Side chains at the interface of a minibinder and a Bifidobacterium DUF3000 protein

The starting design is a 64-residue minibinder that lays three strands against its target, a DUF3000 domain-containing protein from Bifidobacterium.

Target sequence: MIPASMGYSGDMAEIYAFPMGVSAMTTQPLRAASFESDRGRTVPCVVLRAVDSVRSMTLRNGVAYREIPVSSDLADYGIGVRMDVMDGGPERTSGWIMILFSRLPREEWGSCWRCVAFASSSSPVTMHDTLTPTLTWDCLERMITGVEEETLGGTVSLNRDTSFGTLARYSAKSRRSGCELRVSWTPVSADDGSLDAGSQIDVWARFLKTLTADEEWKDPISD

Starting design: KKYTPIIYYDAFEENGKKYKEYFLIVTDEKGNIVFADSLEVPADYDVDKVFEIFEKKIKENFGL

Backbone model:
């Protein structure tokens, strides 16, 4: 195996030495990440169907989508999508999802498939006075579908930035509260091993829009 | 426990400006993904600073 501190892993990839054995690669064009290998390797049919599901998915209004690379060190195949919520007013919400496939089921996934996702939201000060990590997680659990039982896990981080000193004259404009989620789960696949990957991406896009809207964080009972 | 950080980036352009989004994915010895993060910066941002930021996050999160 070539050490991660030596050499290149892809087209525009740069590999940098990192004390703990790191590989880096550059972005490949979106279409290249979706194509069957041109070196004679056969892409599994279930992966091609997942790509087709993504290509045919209905995009949500107010969300900008961009395909992102998935490192071959993570899985045999992957579909990565970055999403930015464009209609959140003063709130800035973005995130991504990577849908991973391994030719052999991984015991830790309980499947050939795994989803990994990230969300980041920030807003002016008032949004987070009522939010807790638990409320944020409960909202995610209610909204996310197509998840194999007991495979959903992750972290919620809340923060608040306050400016001091010479920056304080901009404090009202620079005071922000933030929320970050790092999540993974095993998606439910069909009996033939196929996955509706477009549906999984859409579930994450819907959650990102929920992070943008204060009213959707309310306890359903209190409503 | 041993953790393997995987760092890579996506270069893109928006409104005539060039950017990079760096990804950090950390796996354990069995290949489980145990941490993920990203950092979006201008394309000419010093990559050594990105590595410093990710190294700090890894050390803080995993006690490395």
């Amino acid at each position: 195996m070539i050490p991660a501190s030596m050499g290149y892993s892809g087209d525009m990839a740069e590999i940098y030495a990192f004390p703990m054995g790191v590989s880096a690669m550059t972005t490949q064009p979106l279409r290249a990440a979706s194509f069957e290998s041109d070196r004679g390797r056969t892409v599994p049919c279930v992966v091609l169907r997942a790509v087709d599901s993504v290509r045919s998915m209905t995009l949500r209004n107010g969300v900008a989508y961009r395909e992102i690379p998935v490192s071959s060190d993570l899985a045999d195949y992957g579909i990565g999508v970055r999403m930015d919520v464009m209609d959140g007013g003063p709130e800035r919400t973005s995130g991504w999802i990577m849908i991973l496939f391994s030719r052999l089921p991984r015991e830790e996934w309980g499947s050939c498939w795994r989803c990994v996702a990230f969300a980041s939201s920030s807003s002016p000060v008032t949004m987070h006075d009522t939010l807790t990590p638990t409320l944020t997680w409960d909202c995610l659990e209610r909204m996310i579908t197509g998840v194999e039982e007991e495979t959903l896990g992750g972290t919620v981080s809340l923060n608040r930035d306050t400016s001091f000193g010479t920056l304080a004259r901009y404090s009202a404009k620079s005071r922000r509260s933030g929320c970050e989620l790092r999540v993974s789960w095993t998606p439910v696949s069909a009996d033939d091993g196929s996955l509706d990957a477009g549906s999984q991406i859409d579930v994450w896009a819907r959650f990102l829009k929920t992070l943008t809207a204060d009213e959707e964080w309310k306890d359903p009972i209190s409503d | 426990k041993k953790y393997t950080p995987i760092i890579y980036y996506d270069a893109f352009e928006e409104n005539g400006k060039k950017y990079k989004e760096y990804f950090l994915i950390v796996t354990d010895e069995k290949g489980n993904i145990v941490f993920a993060d990203s950092l979006e910066v201008p394309a000419d941002y010093d990559v050594d600073k990105v590595f410093e930021i990710f190294e700090k996050k890894i050390k803080e999160n995993f006690g490395l």

The binder's Phe23, Ile25 and Ile33 cover a hydrophobic patch formed by the target's Ile68, Leu74, Trp96, Met98 and Val116. Binder Asp10, Glu21, Asp37 and Glu40 form salt bridges among target Arg66, Arg82 and Arg182, while binder Tyr8 rests on the loop holding target Pro69. All structures and outcomes here come from computation, and no affinity has been measured.

1. What does E55G do in the binder's helix? Predicted affinity stays about level with the starting design, and the substitution is not kept. Neither glutamate nor glycine makes a lasting contact with the target. Glycine tends to destabilize helices, but no cost shows here, although the pose shifts.

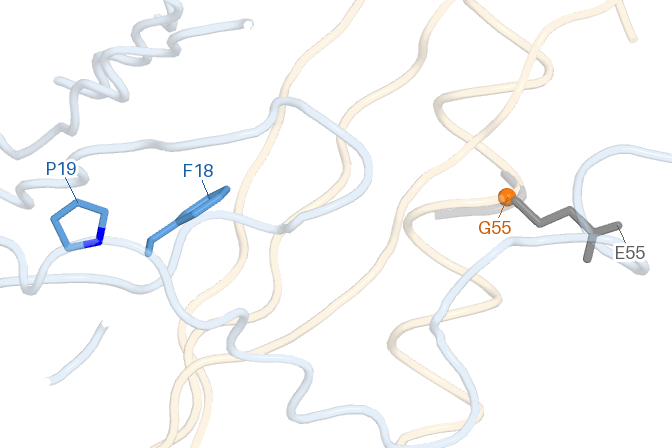
E55G near target Phe18 and Pro19, with the old side chain in gray, the new one in orange and target residues in blue. The close-ups each come from a single predicted structure, whose polar contacts are dashed; a bond that most other predictions lack is treated as absent in the text.

2. How does E40Q, on the third strand, compare? The mutant scores about the same as the starting design, which stays in place. The salt bridge from binder Glu40 to target Arg82 becomes a hydrogen bond from glutamine, in a shifted pose. A neutral polar partner seems to be enough here.

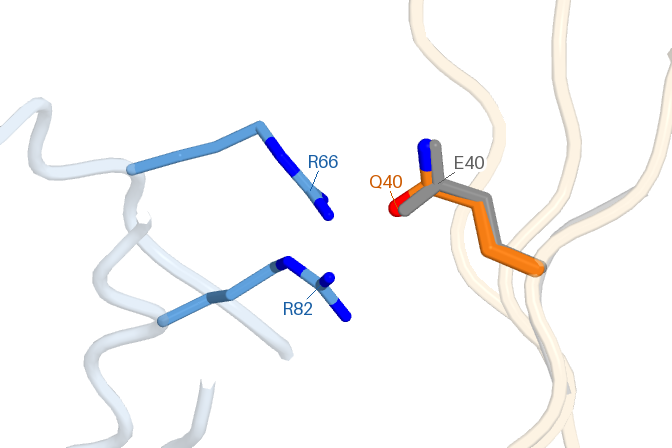
E40Q with target Arg66 and Arg82.

3. What happens with A36Y, on the same strand? Predicted affinity rises, and this becomes the best design so far. Alanine touches target Trp96 and makes a backbone hydrogen bond to target Arg182. Tyrosine keeps both, packs against the target's Val116, Ala117, Phe118 and Arg182, and hydrogen-bonds to the backbone of its Ala117 and Val183. The ring probably fills space that a methyl group leaves empty. As the pose adjusts, binder Ile25 reaches target Met98 and binder Glu40 pairs with target Arg66, while binder Ile33 leaves target Val116.

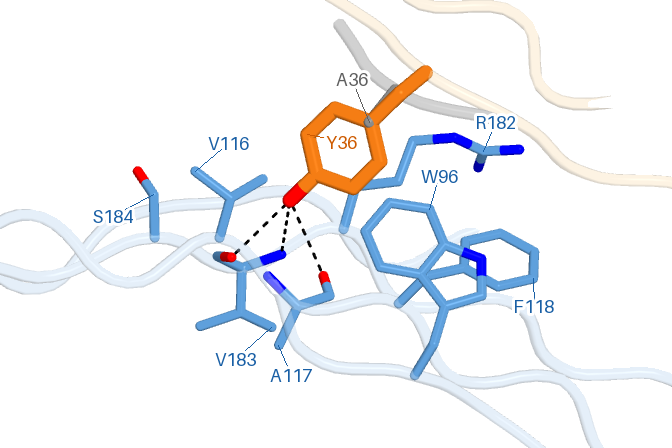
A36Y among target Trp96, Val116, Ala117, Phe118, Arg182, Val183 and Ser184.

4. How does Y8T+D10K+F23V fare across the first two strands? It is strongly disfavored by the calculation, and the A36Y design stands. The mutant cannot be placed reliably on the target, so its contacts are unknown. It removes the binder's rings that lie against target Pro69 and Trp96, and puts a positive charge where an aspartate pairs with target Arg66. Any of these could be costly, but their effects cannot be separated.

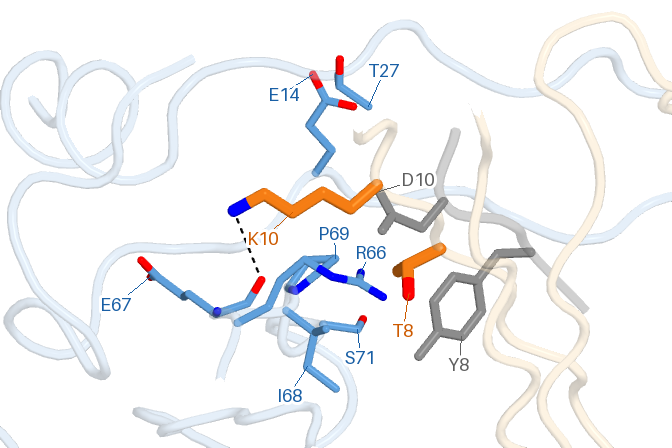
Y8T and D10K with target residues including Arg66, Pro69 and Ser71.

5. What about Y9W+D10N+Y22L, on those same strands? This mutant scores far below the best design so far and is dropped. Binder Asn10 still lies against target Pro69 but lacks the aspartate's salt bridge to target Arg66. Binder position 9 only grazes the target with either ring, and position 22 has no persistent contact before or after. The lost charge pair is a plausible cause, though the pose moves and the other substitutions may contribute.

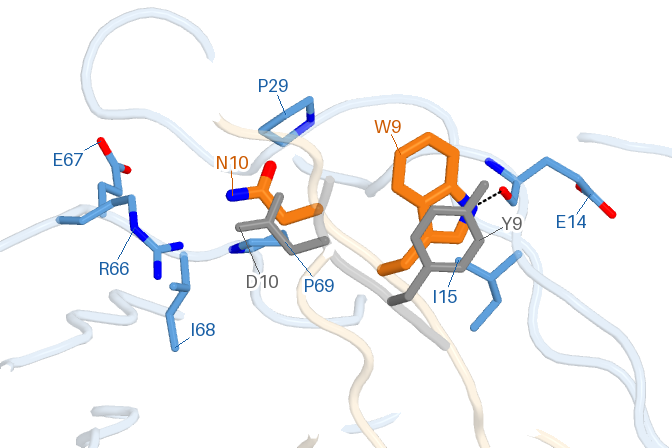
Y9W and D10N with target residues including Glu14, Arg66 and Pro69.

6. What is the effect of Y8W, on the first strand? The mutant is expected to be a much weaker binder and is set aside. Tryptophan retains the hydrogen bond to the backbone of target Pro69 and the packing on target Pro69 and Ser71, and also reaches target Leu74 and Met98. But the pose shifts, separating binder Ile33, Tyr36 and Glu40 from target Leu74, Ala117 and Arg66, respectively. The larger ring may gain its own contacts at the expense of the overall fit.

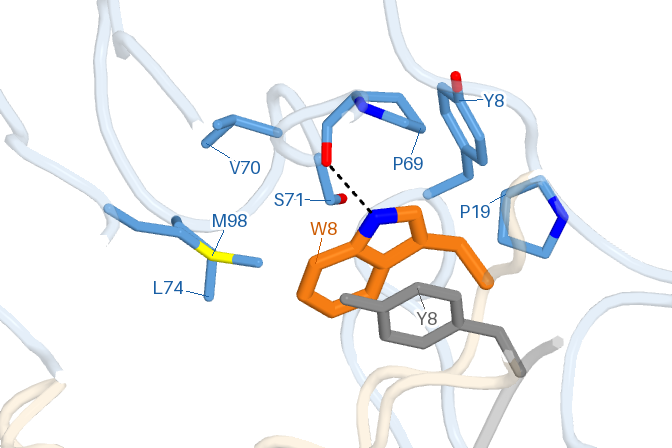
Y8W with target residues including Pro69, Ser71, Leu74 and Met98.

7. Where does F12Q, farther along that strand, leave the design? Predicted affinity falls sharply, so phenylalanine stays. Binder Phe12 packs against target Arg66, whereas glutamine hydrogen-bonds to it in an altered pose. An aromatic face can cover an arginine and attract its positive charge, which an exposed hydrogen bond, competing with water, may not make up for.

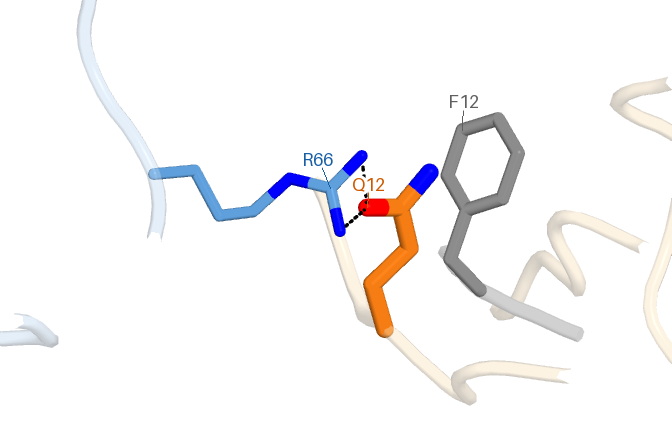
F12Q beside target Arg66.

8. Does F51L, in the helix, make a difference? The calculation finds little to choose between this mutant and the A36Y design, which is retained. Binder Phe51 touches target Phe18 in the starting design, but has no consistent partner in the A36Y design, and neither does leucine. The pose shifts and binder Glu40 loses its salt bridge to target Arg66, at no evident cost.

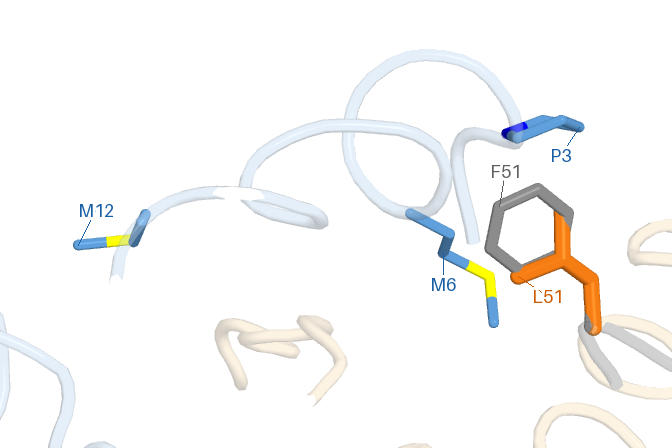
F51L near target Pro3, Met6 and Met12.

9. What comes of K1S+Y9P+E40Q? It outperforms the A36Y design in silico, and all three substitutions are carried forward. Binder Pro9 packs against target Phe18, where tyrosine only brushes target Ala13 and Pro69. Binder Gln40 rests on target Arg82 without the glutamate's salt bridges, and binder position 1 makes no regular contact either way. The pose changes, and binder Ile25 leaves target Met98. Proline is a plausible contributor, since E40Q alone changes little in the starting design, but the gain can be assigned only to the combination.

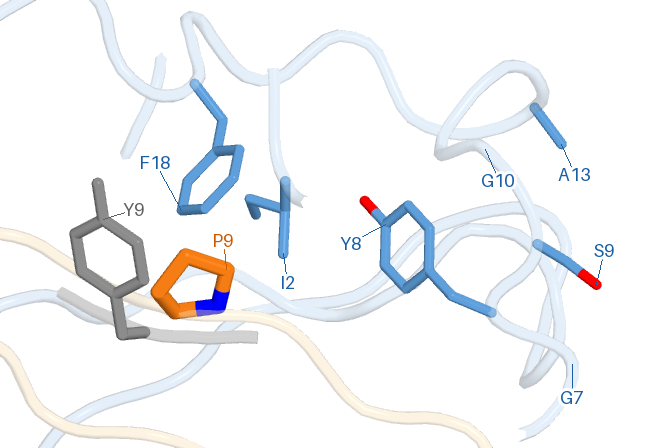
Y9P with target residues including Tyr8, Ala13 and Phe18.

10. How does the design respond to N61H, late in the helix? Predicted affinity is essentially unchanged, and asparagine is kept. Neither side chain engages the target. Binder Ile25 regains its contact with target Met98, with no apparent benefit.

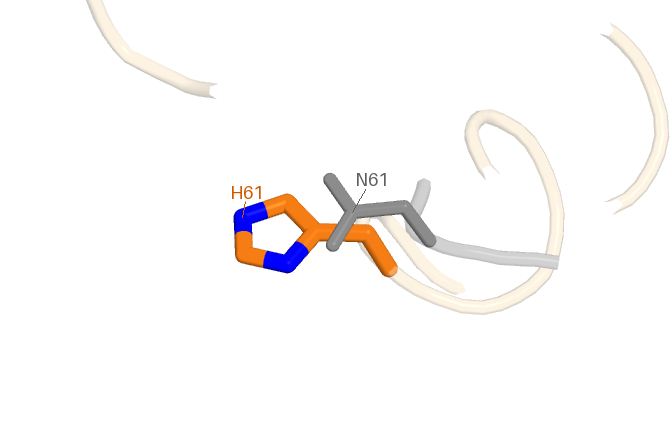
N61H, with no target residue near enough to be drawn.

11. What does E13M+N32D+E55Q do? It underperforms the best design so far in silico and is not adopted. Binder Glu13 packs on target Val22 and shares a backbone hydrogen bond with target Ser23, and methionine keeps neither contact. Binder Asp32 touches target Glu108 as asparagine does, but brings like charges together. Binder position 55 loses only a glancing touch on target Met6. The lost contacts and the repulsion are both reasonable suspects, though neither is tested alone.

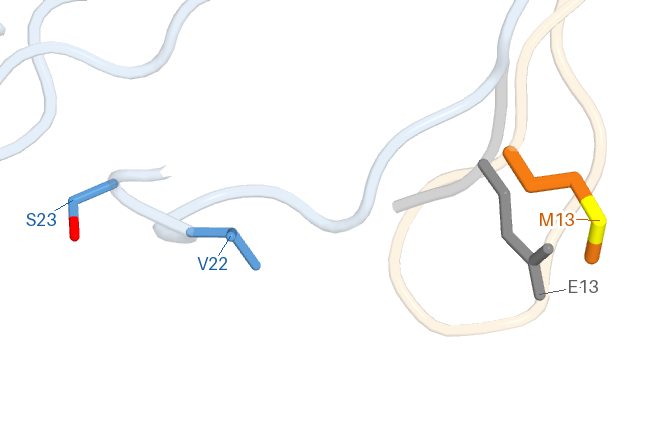
E13M beside target Val22 and Ser23.

12. How does K57R play out in the helix? The mutant is disfavored by the calculation, and lysine remains. Binder Lys57 forms a salt bridge with target Glu180, despite lying near the positive target Arg182. Arginine holds no stable contact with the target. Its broader tip may fit poorly between these opposite charges, so keeping the charge does not guarantee keeping the interaction.

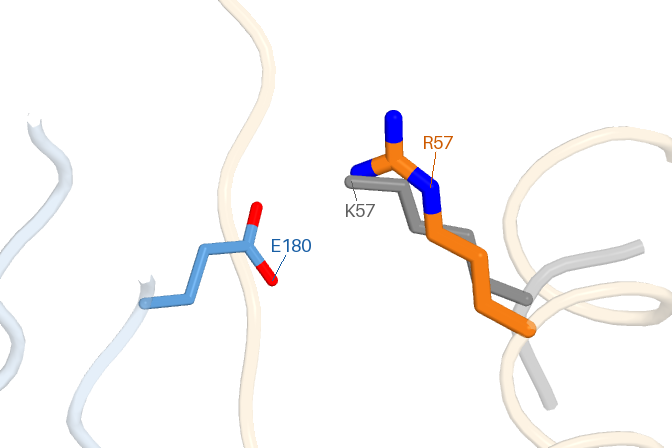
K57R with target Glu180.

13. What follows from E21R, on the second strand? It is expected to be a far weaker binder than the best design so far and is discarded. Binder Glu21 bridges target Arg66 and Arg82. Arginine loses those bridges and sets its positive charge against target Arg82, which likely explains the drop. In the shifted pose, binder Gln40 also leaves that arginine. New contacts from binder Ala11 to target Arg66 and from binder Ile25 to target Met98 do not compensate.

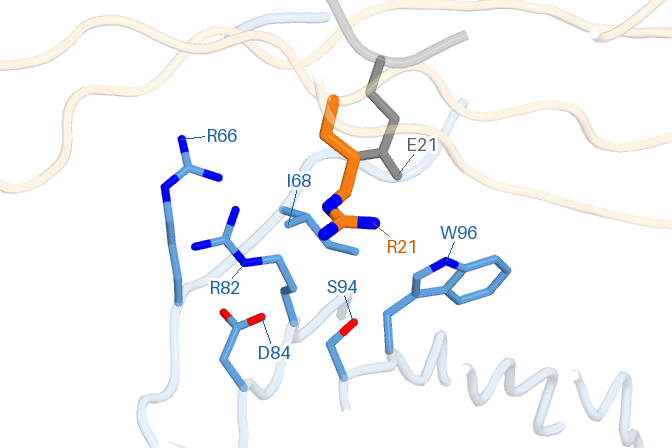
E21R with target residues including Arg66, Arg82 and Trp96.

14. What does P9I do on the first strand? The mutant scores far below the best design so far, so proline stays. Binder Pro9 packs on target Phe18. Isoleucine instead lies against target Tyr16 and forms a backbone hydrogen bond with target Glu14, while the pose shifts and binder Gln40 loses target Arg82. Proline has no backbone NH to donate, and replacing it may permit a different, less favorable arrangement with this part of the target.

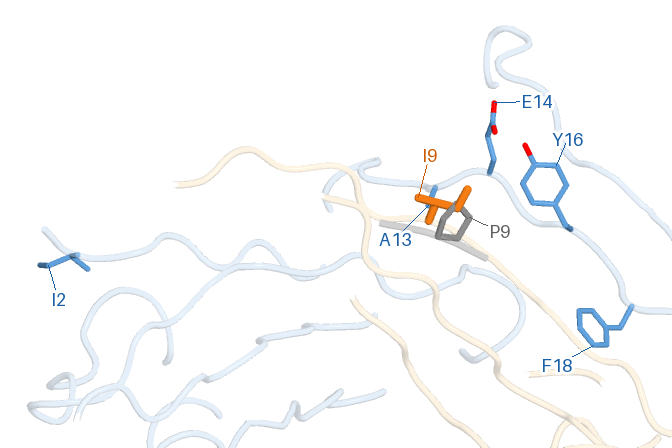
P9I with target residues including Glu14, Tyr16 and Phe18.

15. How does Y36W compare on the third strand? It is favored by the calculation and becomes the best design so far. Like tyrosine, tryptophan packs against the target's Trp96, Val116, Phe118 and Arg182, and keeps the hydrogen bonds to the backbone of its Ala117 and Arg182. It gives up packing on target Ala117 and the hydrogen bond to target Val183, but now packs against target Val183 and Ser184. The progression from alanine through tyrosine to tryptophan suggests that this site rewards filling.

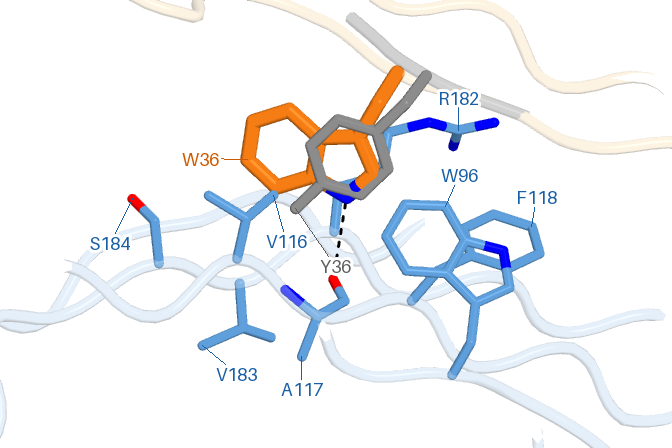
Y36W among target Trp96, Val116, Ala117, Phe118, Arg182, Val183 and Ser184.

The best design overall differs from the start by K1S+Y9P+A36W+E40Q. It is predicted to be a much stronger binder, with a confidently modelled interface.

Final design: SKYTPIIYPDAFEENGKKYKEYFLIVTDEKGNIVFWDSLQVPADYDVDKVFEIFEKKIKENFGL

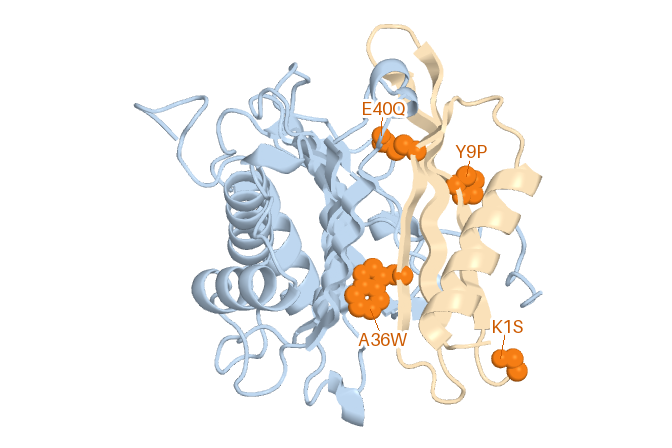
The whole final complex, with the target in pale blue, the binder in pale orange and the side chains that differ from the start as orange spheres.

Against this target, the predictions favor a large aromatic at binder position 36, with tryptophan the best tried, between target Trp96, Phe118 and Arg182. Nearby, binder Phe23, Ile25 and Ile33 maintain hydrophobic cover, though none is tested alone. Size does not help everywhere: binder position 8 prefers tyrosine to tryptophan against target Pro69. Binder position 9 prefers proline to isoleucine, although its partner varies between models and is the target's Tyr8 in the final complex.

Around target Arg66 and Arg82, the predictions favor an acid at binder position 21, probably another at 10, and an aromatic ring at 12, while position 40 can be neutral. Binder position 57 does better with lysine than arginine opposite target Glu180, whereas helix positions 51, 55 and 61 tolerate the single substitutions tried. The changes to avoid are a positive charge facing the arginine pair, a glutamine in place of the ring on target Arg66, extra bulk that displaces neighboring contacts and, less certainly, an acid beside target Glu108.